# Fitting a nanobody to an acidic, helical surface

How can a binder cover a surface that mixes carboxylates with hydrocarbon? Burying a charge costs it its water, so it usually needs a polar partner in return, while leucines nearby favor close, nonpolar company. This is the problem posed by our target, a bacterial HEPN domain-containing protein with a largely helical, acid-rich site. Everything said here about binding comes from computed structures and computed outcomes, not from measurement.

Target: MKDKSDIVKAWIRKAENDLINATNSINIKPKPPLDTVCFHAQQCAEKYLKAYLVQCGINFEKTHDLGELVLLAAKVDGDFQEIIDISEKLTDYAVDIRYPLLLEEPTEEEARETIEMAEKIKEFVLSKLPR

Starting nanobody: QVQLQESGGGLVQAGGSLRLSCKASGIIFGINKMTWYRQAPGKERELVALITNRGFAGTVDSVKGRFTISRDNVQNTVYLEMNNLKPEDTAVYYCNARNHALRASYWGQGTQVTVSS

Backbone model:
């Protein structure tokens, strides 16, 4: 039987795997897979937010929409409004990666920005979780 | 290309109600999310409410229980029903539409809401 703490840790472990993938993949030469980097950055943030919601006992639906997750978290801790803008921007990079003919490829600058946004969301969520 | 037009703002006394509308036109197929923001004089713009094409609708805590966001897909219009208005709700209210597939965001011109004490 898994308790809440085990579930939260599992979400965080998977989120860290996504961050590792993003940070390593952006350094691939000669041509990093920038769309995949952005995808993993978004997934990292998504899983951190879901870990927080599990910790708080808040139900959430399957979604890649970080704004939705942030608004749910904000009902417990209004400080989550501080990350709404970066969460909205980052959501763009996961929802439509499955349709490669619909989007221009991300630039390297855009991909590095998604990693930074994911790291900010990670740090914010960790500051709100117990040790 | 998407055009958004807000309407329904105005002057109202504290405790009153207003219904804001945001009508979308143009190439609106693919819009995933509609959002209301507001900006009071001298303050940063802040999120108020959002509604997604999946049916999630949510508001920030400061307006919980007083504001409701809804959508009419026939009219291509999103509404913000604002009840029990307070002077701190005074702001220009902006509608935003987002197409995540195109990583595109569209803004309306805004509508003024003024709540007198």

Numbering is sequential along each chain, with no antibody scheme. Residues belong to the binder unless marked as the target's. Each candidate is built on, and compared with, the baseline, meaning the best design so far.

## 1. N53→D and G58→D

In CDR2, N53 has no steady contact and G58 only grazes target L71. What do two added carboxylates do?

Result: Computed binding goes up, and this candidate becomes the baseline. D58 forms a salt bridge with target K75, and the backbone of framework L47 gains a hydrogen bond to target Q81. D53 finds no lasting partner, so the new ion pair is the likelier cause, though the substitutions arrive together.

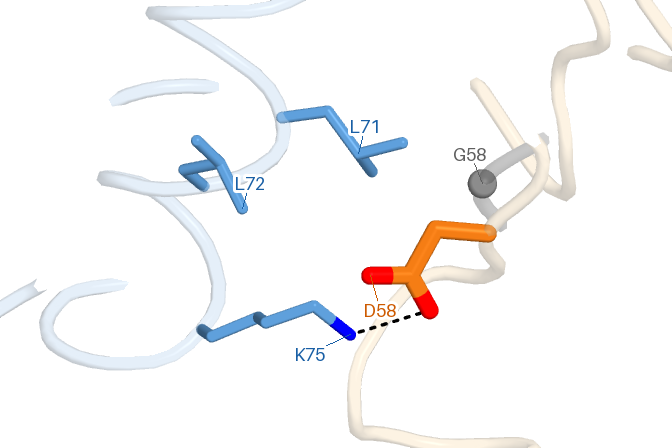
G58→D beside target L71, L72 and K75, with the old side chain gray, the new one orange and target residues blue. Each close-up shows one of several predicted models, with close polar atoms joined by dashes; some don't hold up in repeat predictions, and the text doesn't count them.

## 2. L50→Y and R98→G

L50 in CDR2 rests on target L71, while R98 in CDR3 lies against target E88 and forms salt bridges with it and target D92. How does the interface respond?

Result: Computed binding goes down sharply, and no reliable pose emerges. Glycine cannot pair with the acids and tyrosine may crowd the leucine; either could be responsible.

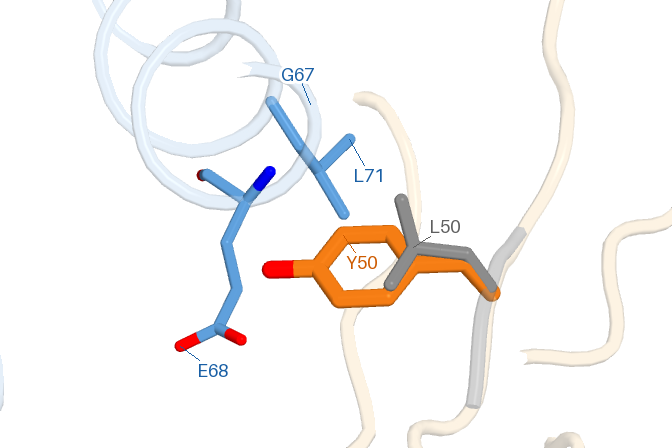
L50→Y overlaid on the baseline pose, near target G67, E68 and L71.

## 3. H100→N and R103→F

In CDR3, H100 touches target T91 and hydrogen-bonds to target D92. R103 lies against target D92, Y93 and L103. Do an amide and a phenyl ring suit these places?

Result: The pair is predicted to be severely damaging, leaving the binder's placement uncertain. Asparagine offers less packing surface, and phenylalanine removes a positive charge beside an acid; both plausibly matter.

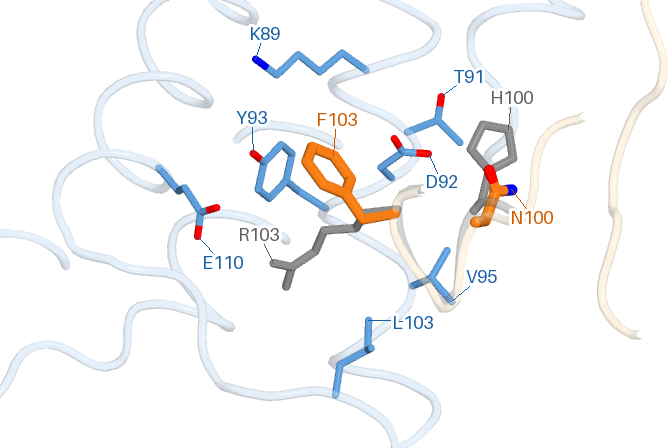
H100→N and R103→F overlaid on the baseline pose, near target T91, D92, Y93 and L103.

## 4. R54→K and A101→W

R54 in CDR2 hydrogen-bonds to target T63 and pairs with target E68. A101 in CDR3 only brushes target V95, D96 and L103. What follows from a different cation and a much larger side chain?

Result: Computed binding goes down. W101 packs against target V95 and Y99, but K54 holds no steady contact and L47 leaves target L71. The bulky ring may shift the binder's seating.

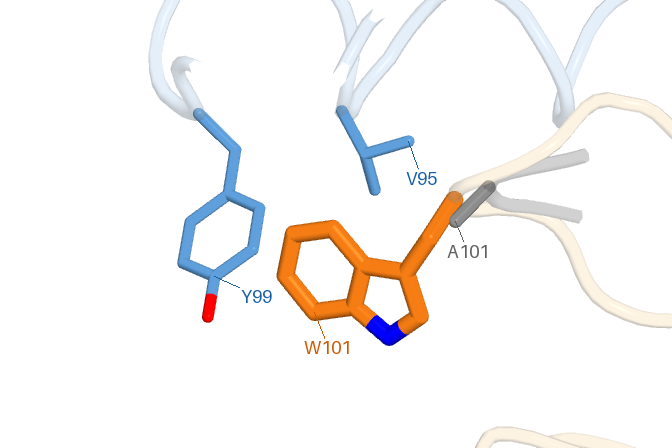
A101→W beside target V95 and Y99.

## 5. D58→N and R103→Y

D58 pairs with target K75, and R103 covers target D92, Y93 and L103. What happens when both become neutral but keep a polar group?

Result: No dependable complex is found, and computed binding goes down steeply. Hydrogen-bonding groups may be poor replacements for charge at one or both positions.

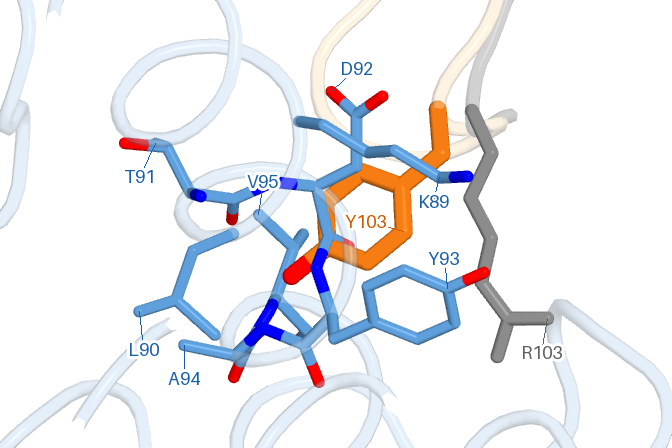
R103→Y overlaid on the baseline pose, near target T91, D92 and Y93.

## 6. K33→Y and R54→Y

K33 in CDR1 forms salt bridges with target D65 and E88, while R54 reaches target T63 and E68. How do two tyrosines fare here?

Result: They are predicted to be highly damaging, with no settled pose. Two cations disappear from an acidic patch, and K33, which serves two carboxylates, may be the greater loss.

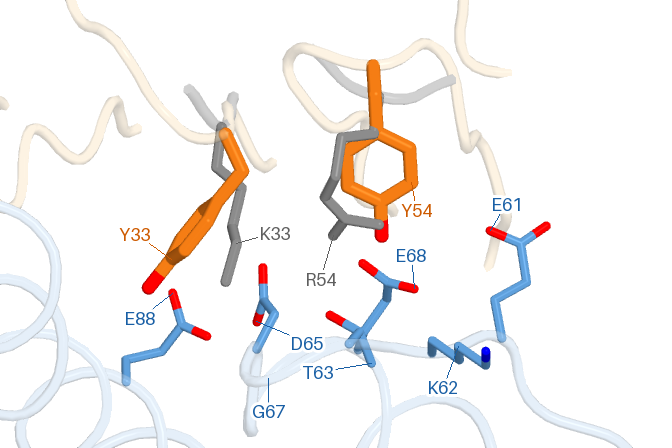
K33→Y and R54→Y overlaid on the baseline pose, near target T63, D65, E68 and E88.

## 7. R54→K and R103→K

R54 contacts target T63 and E68; R103 contacts target D92, Y93 and L103. Is lysine interchangeable with arginine?

Result: The exchange is predicted to be tolerated, with computed binding about level, so the baseline stays. K103 still lies against target D92 and Y93, suggesting that a long cation suffices. K54 again lacks a steady partner, which points toward W101 as the likelier burden in candidate 4.

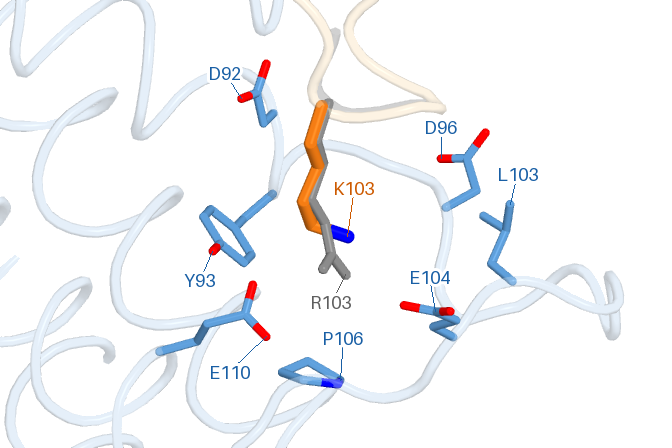
R103→K near target D92, Y93 and L103.

## 8. R54→Y and H100→Y

R54 engages target T63 and E68, and H100 sits on target T91 and D92, hydrogen-bonding to the latter. What does tyrosine make of these positions?

Result: Computed binding goes down. Y54 hydrogen-bonds to target T63 and E68. Y100 packs against target T91 and V95, but hydrogen-bonds to target D65 instead of D92, and K33 shifts its packing from target E88 to D65. The longer ring may disturb this polar network.

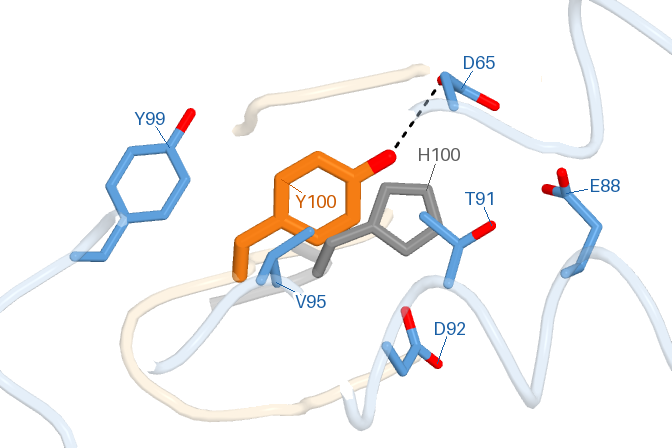
H100→Y among target D65, E88, T91, D92 and V95.

## 9. T52→I and L102→V

T52 in CDR2 makes only glancing contact with target D65 and E68, as L102 in CDR3 does with target L103. What do these changes of shape bring?

Result: The pair is predicted to be advantageous and enters the baseline. I52 packs against both acids and V102 against target L103, although R54 loses its hydrogen bond to target T63. Closer fit is a plausible reason, since even acidic side chains have carbons to pack against.

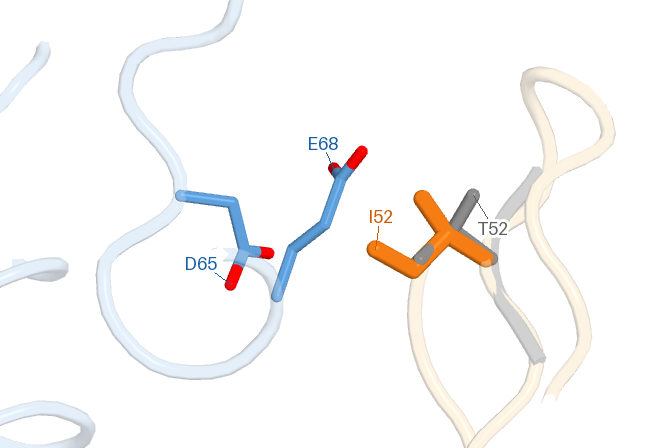
T52→I beside target D65 and E68.

## 10. K33→R and R103→D

K33 bridges target D65 and E88, and R103 now rests on target D92 and Y93. What if one charge is kept and the other reversed?

Result: Computed binding goes down drastically, without a trustworthy pose. Repulsion between D103 and target D92 is a likely contributor, so the effect of R33 remains unknown.

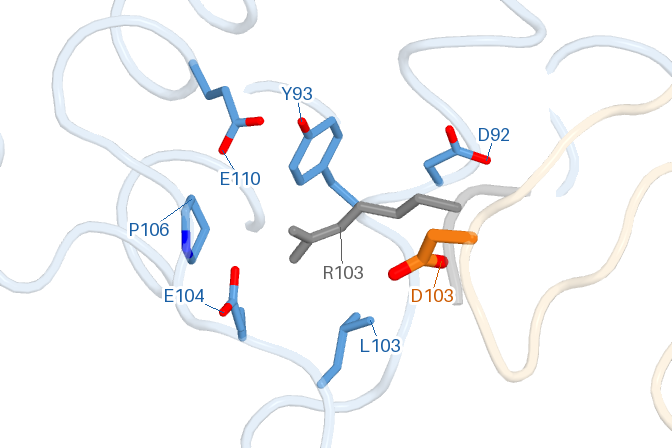
R103→D overlaid on the baseline pose, near target D92, Y93 and E104.

## 11. I31→F and R54→N

Neither I31 in CDR1 nor R54 has a steady target contact in this baseline. Does changing them matter?

Result: Computed binding goes up, and both substitutions are carried forward. N54 hydrogen-bonds to target E68, perhaps because a short amide fits better now that I52 is nearby. F31 has no lasting contact, so the contacts do not explain any share it has in the gain.

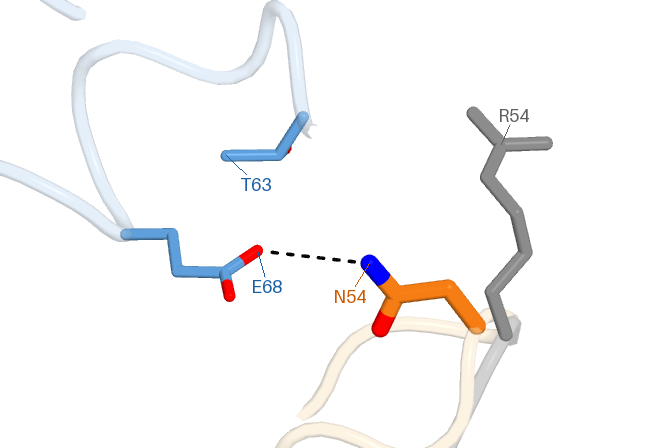
R54→N beside target T63 and E68.

## 12. N54→G and R98→G

N54 hydrogen-bonds to target E68, and R98 lies along target E88 in a salt bridge. What is the effect of removing both side chains?

Result: It is predicted to be very damaging, and the binder has no clear placement. Two acids lose their partners, and the loops may become more flexible. R98→G also appears in candidate 2, which casts suspicion on it.

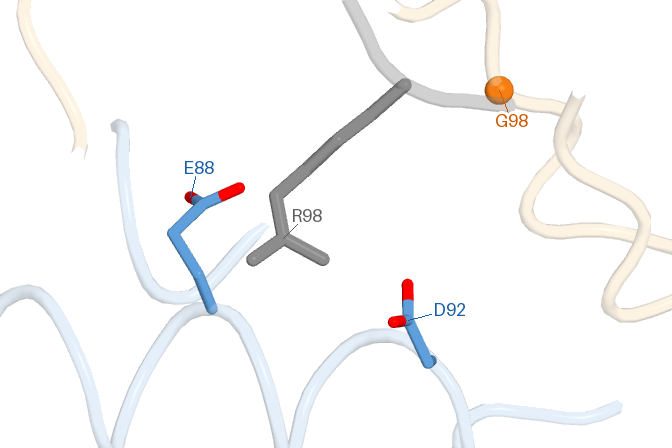
R98→G beside target E88 and D92.

## 13. T59→V and R98→Y

T59 in CDR2 makes a backbone hydrogen bond to target K75, while R98 pairs with target E88. How do valine and tyrosine compare?

Result: A large drop in computed binding follows, with no credible pose. Valine retains the backbone groups, so losing the arginine is the likelier cause.

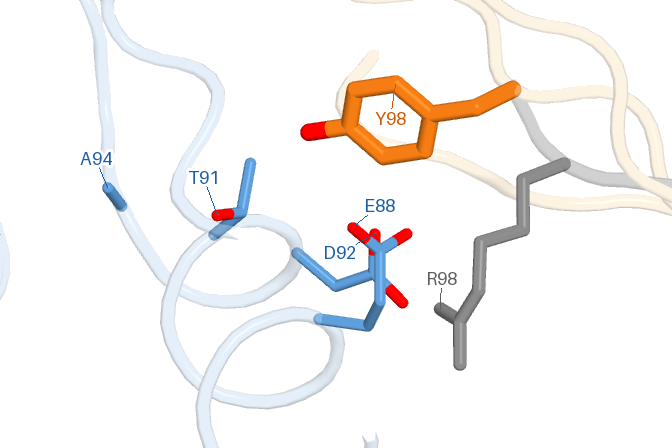
R98→Y near target E88, T91 and D92.

## 14. I52→T and H100→Y

I52 packs against target D65 and E68. H100 touches target E88 and T91 and hydrogen-bonds to target D92. What happens with threonine restored and a larger ring at 100?

Result: Computed binding goes far down. T52 scarcely reaches its acids, and Y100 again hydrogen-bonds to target D65 instead of D92. K33 shifts its packing as in candidate 8 and L50 gains target G67, but framework R45 loses its salt bridge with target D85 and L47 leaves target L71. Both substitutions may help unseat the binder.

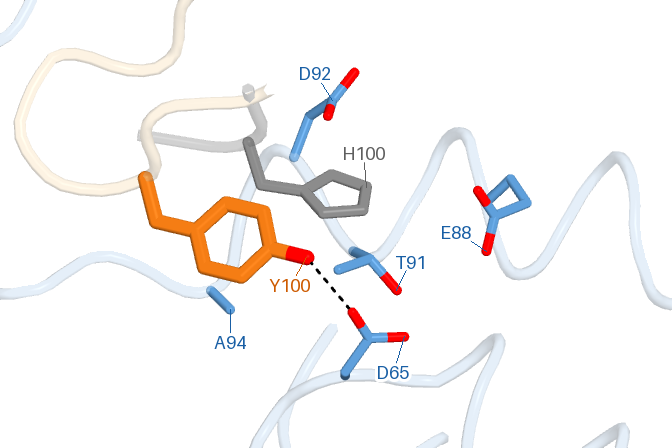
H100→Y among target D65, E88, T91 and D92.

## 15. L50→F and D58→I

L50 and D58 both touch target L71, and D58 also pairs with target K75. How does a more hydrophobic patch perform?

Result: The combination is predicted to be strongly damaging and yields no convincing pose. Isoleucine cannot pair with the lysine, and phenylalanine may crowd the leucine, as tyrosine may in candidate 2.

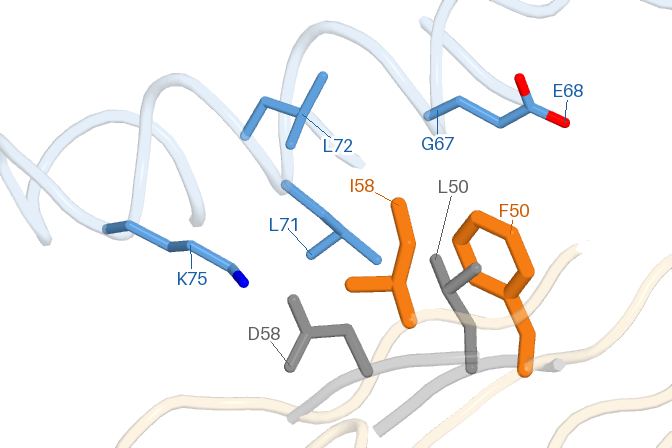
L50→F and D58→I overlaid on the baseline pose, near target E68, L71 and K75.

## What this target wants

The best design is candidate 11, which carries I31→F, T52→I, N53→D, R54→N, G58→D and L102→V. Its computed binding is far above that of the start, and its interface is predicted with confidence.

Final nanobody: QVQLQESGGGLVQAGGSLRLSCKASGIIFGFNKMTWYRQAPGKERELVALIIDNGFADTVDSVKGRFTISRDNVQNTVYLEMNNLKPEDTAVYYCNARNHAVRASYWGQGTQVTVSS

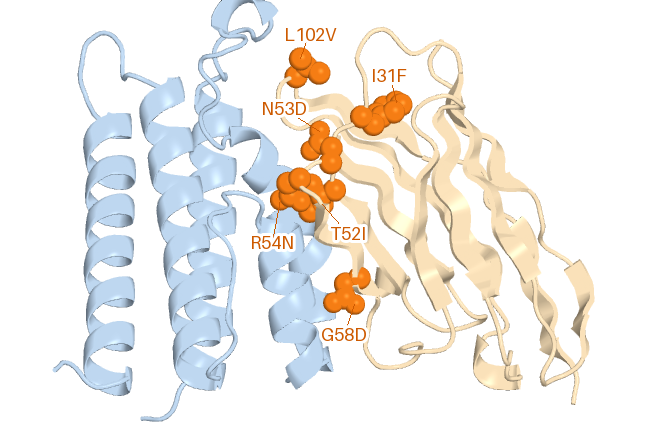
The final complex, with the target pale blue, the binder pale orange and side chains that differ from the start as orange spheres.

The predictions favor charges matched to their neighbors: K33 between target D65 and E88, R98 on target E88, R45 at target D85, and D58 at target K75. Position 103 suits arginine or lysine over target D92 and Y93. Compact hydrogen-bonding side chains fit at H100, facing target D92, and N54, facing target E68, where a cation appears unnecessary.

They also favor snug nonpolar packing. L47, L50 and F56 gather around target L71, I52 lies against target D65 and E68, and in the final model F29 and V102 both meet target L102.

Because substitutions come in pairs, the cautions at single positions are inferences. The predictions argue against removing the charge at 33, 58, 98 or 103, reversing it at 103, or placing larger aromatic side chains at 50, 100 or 101.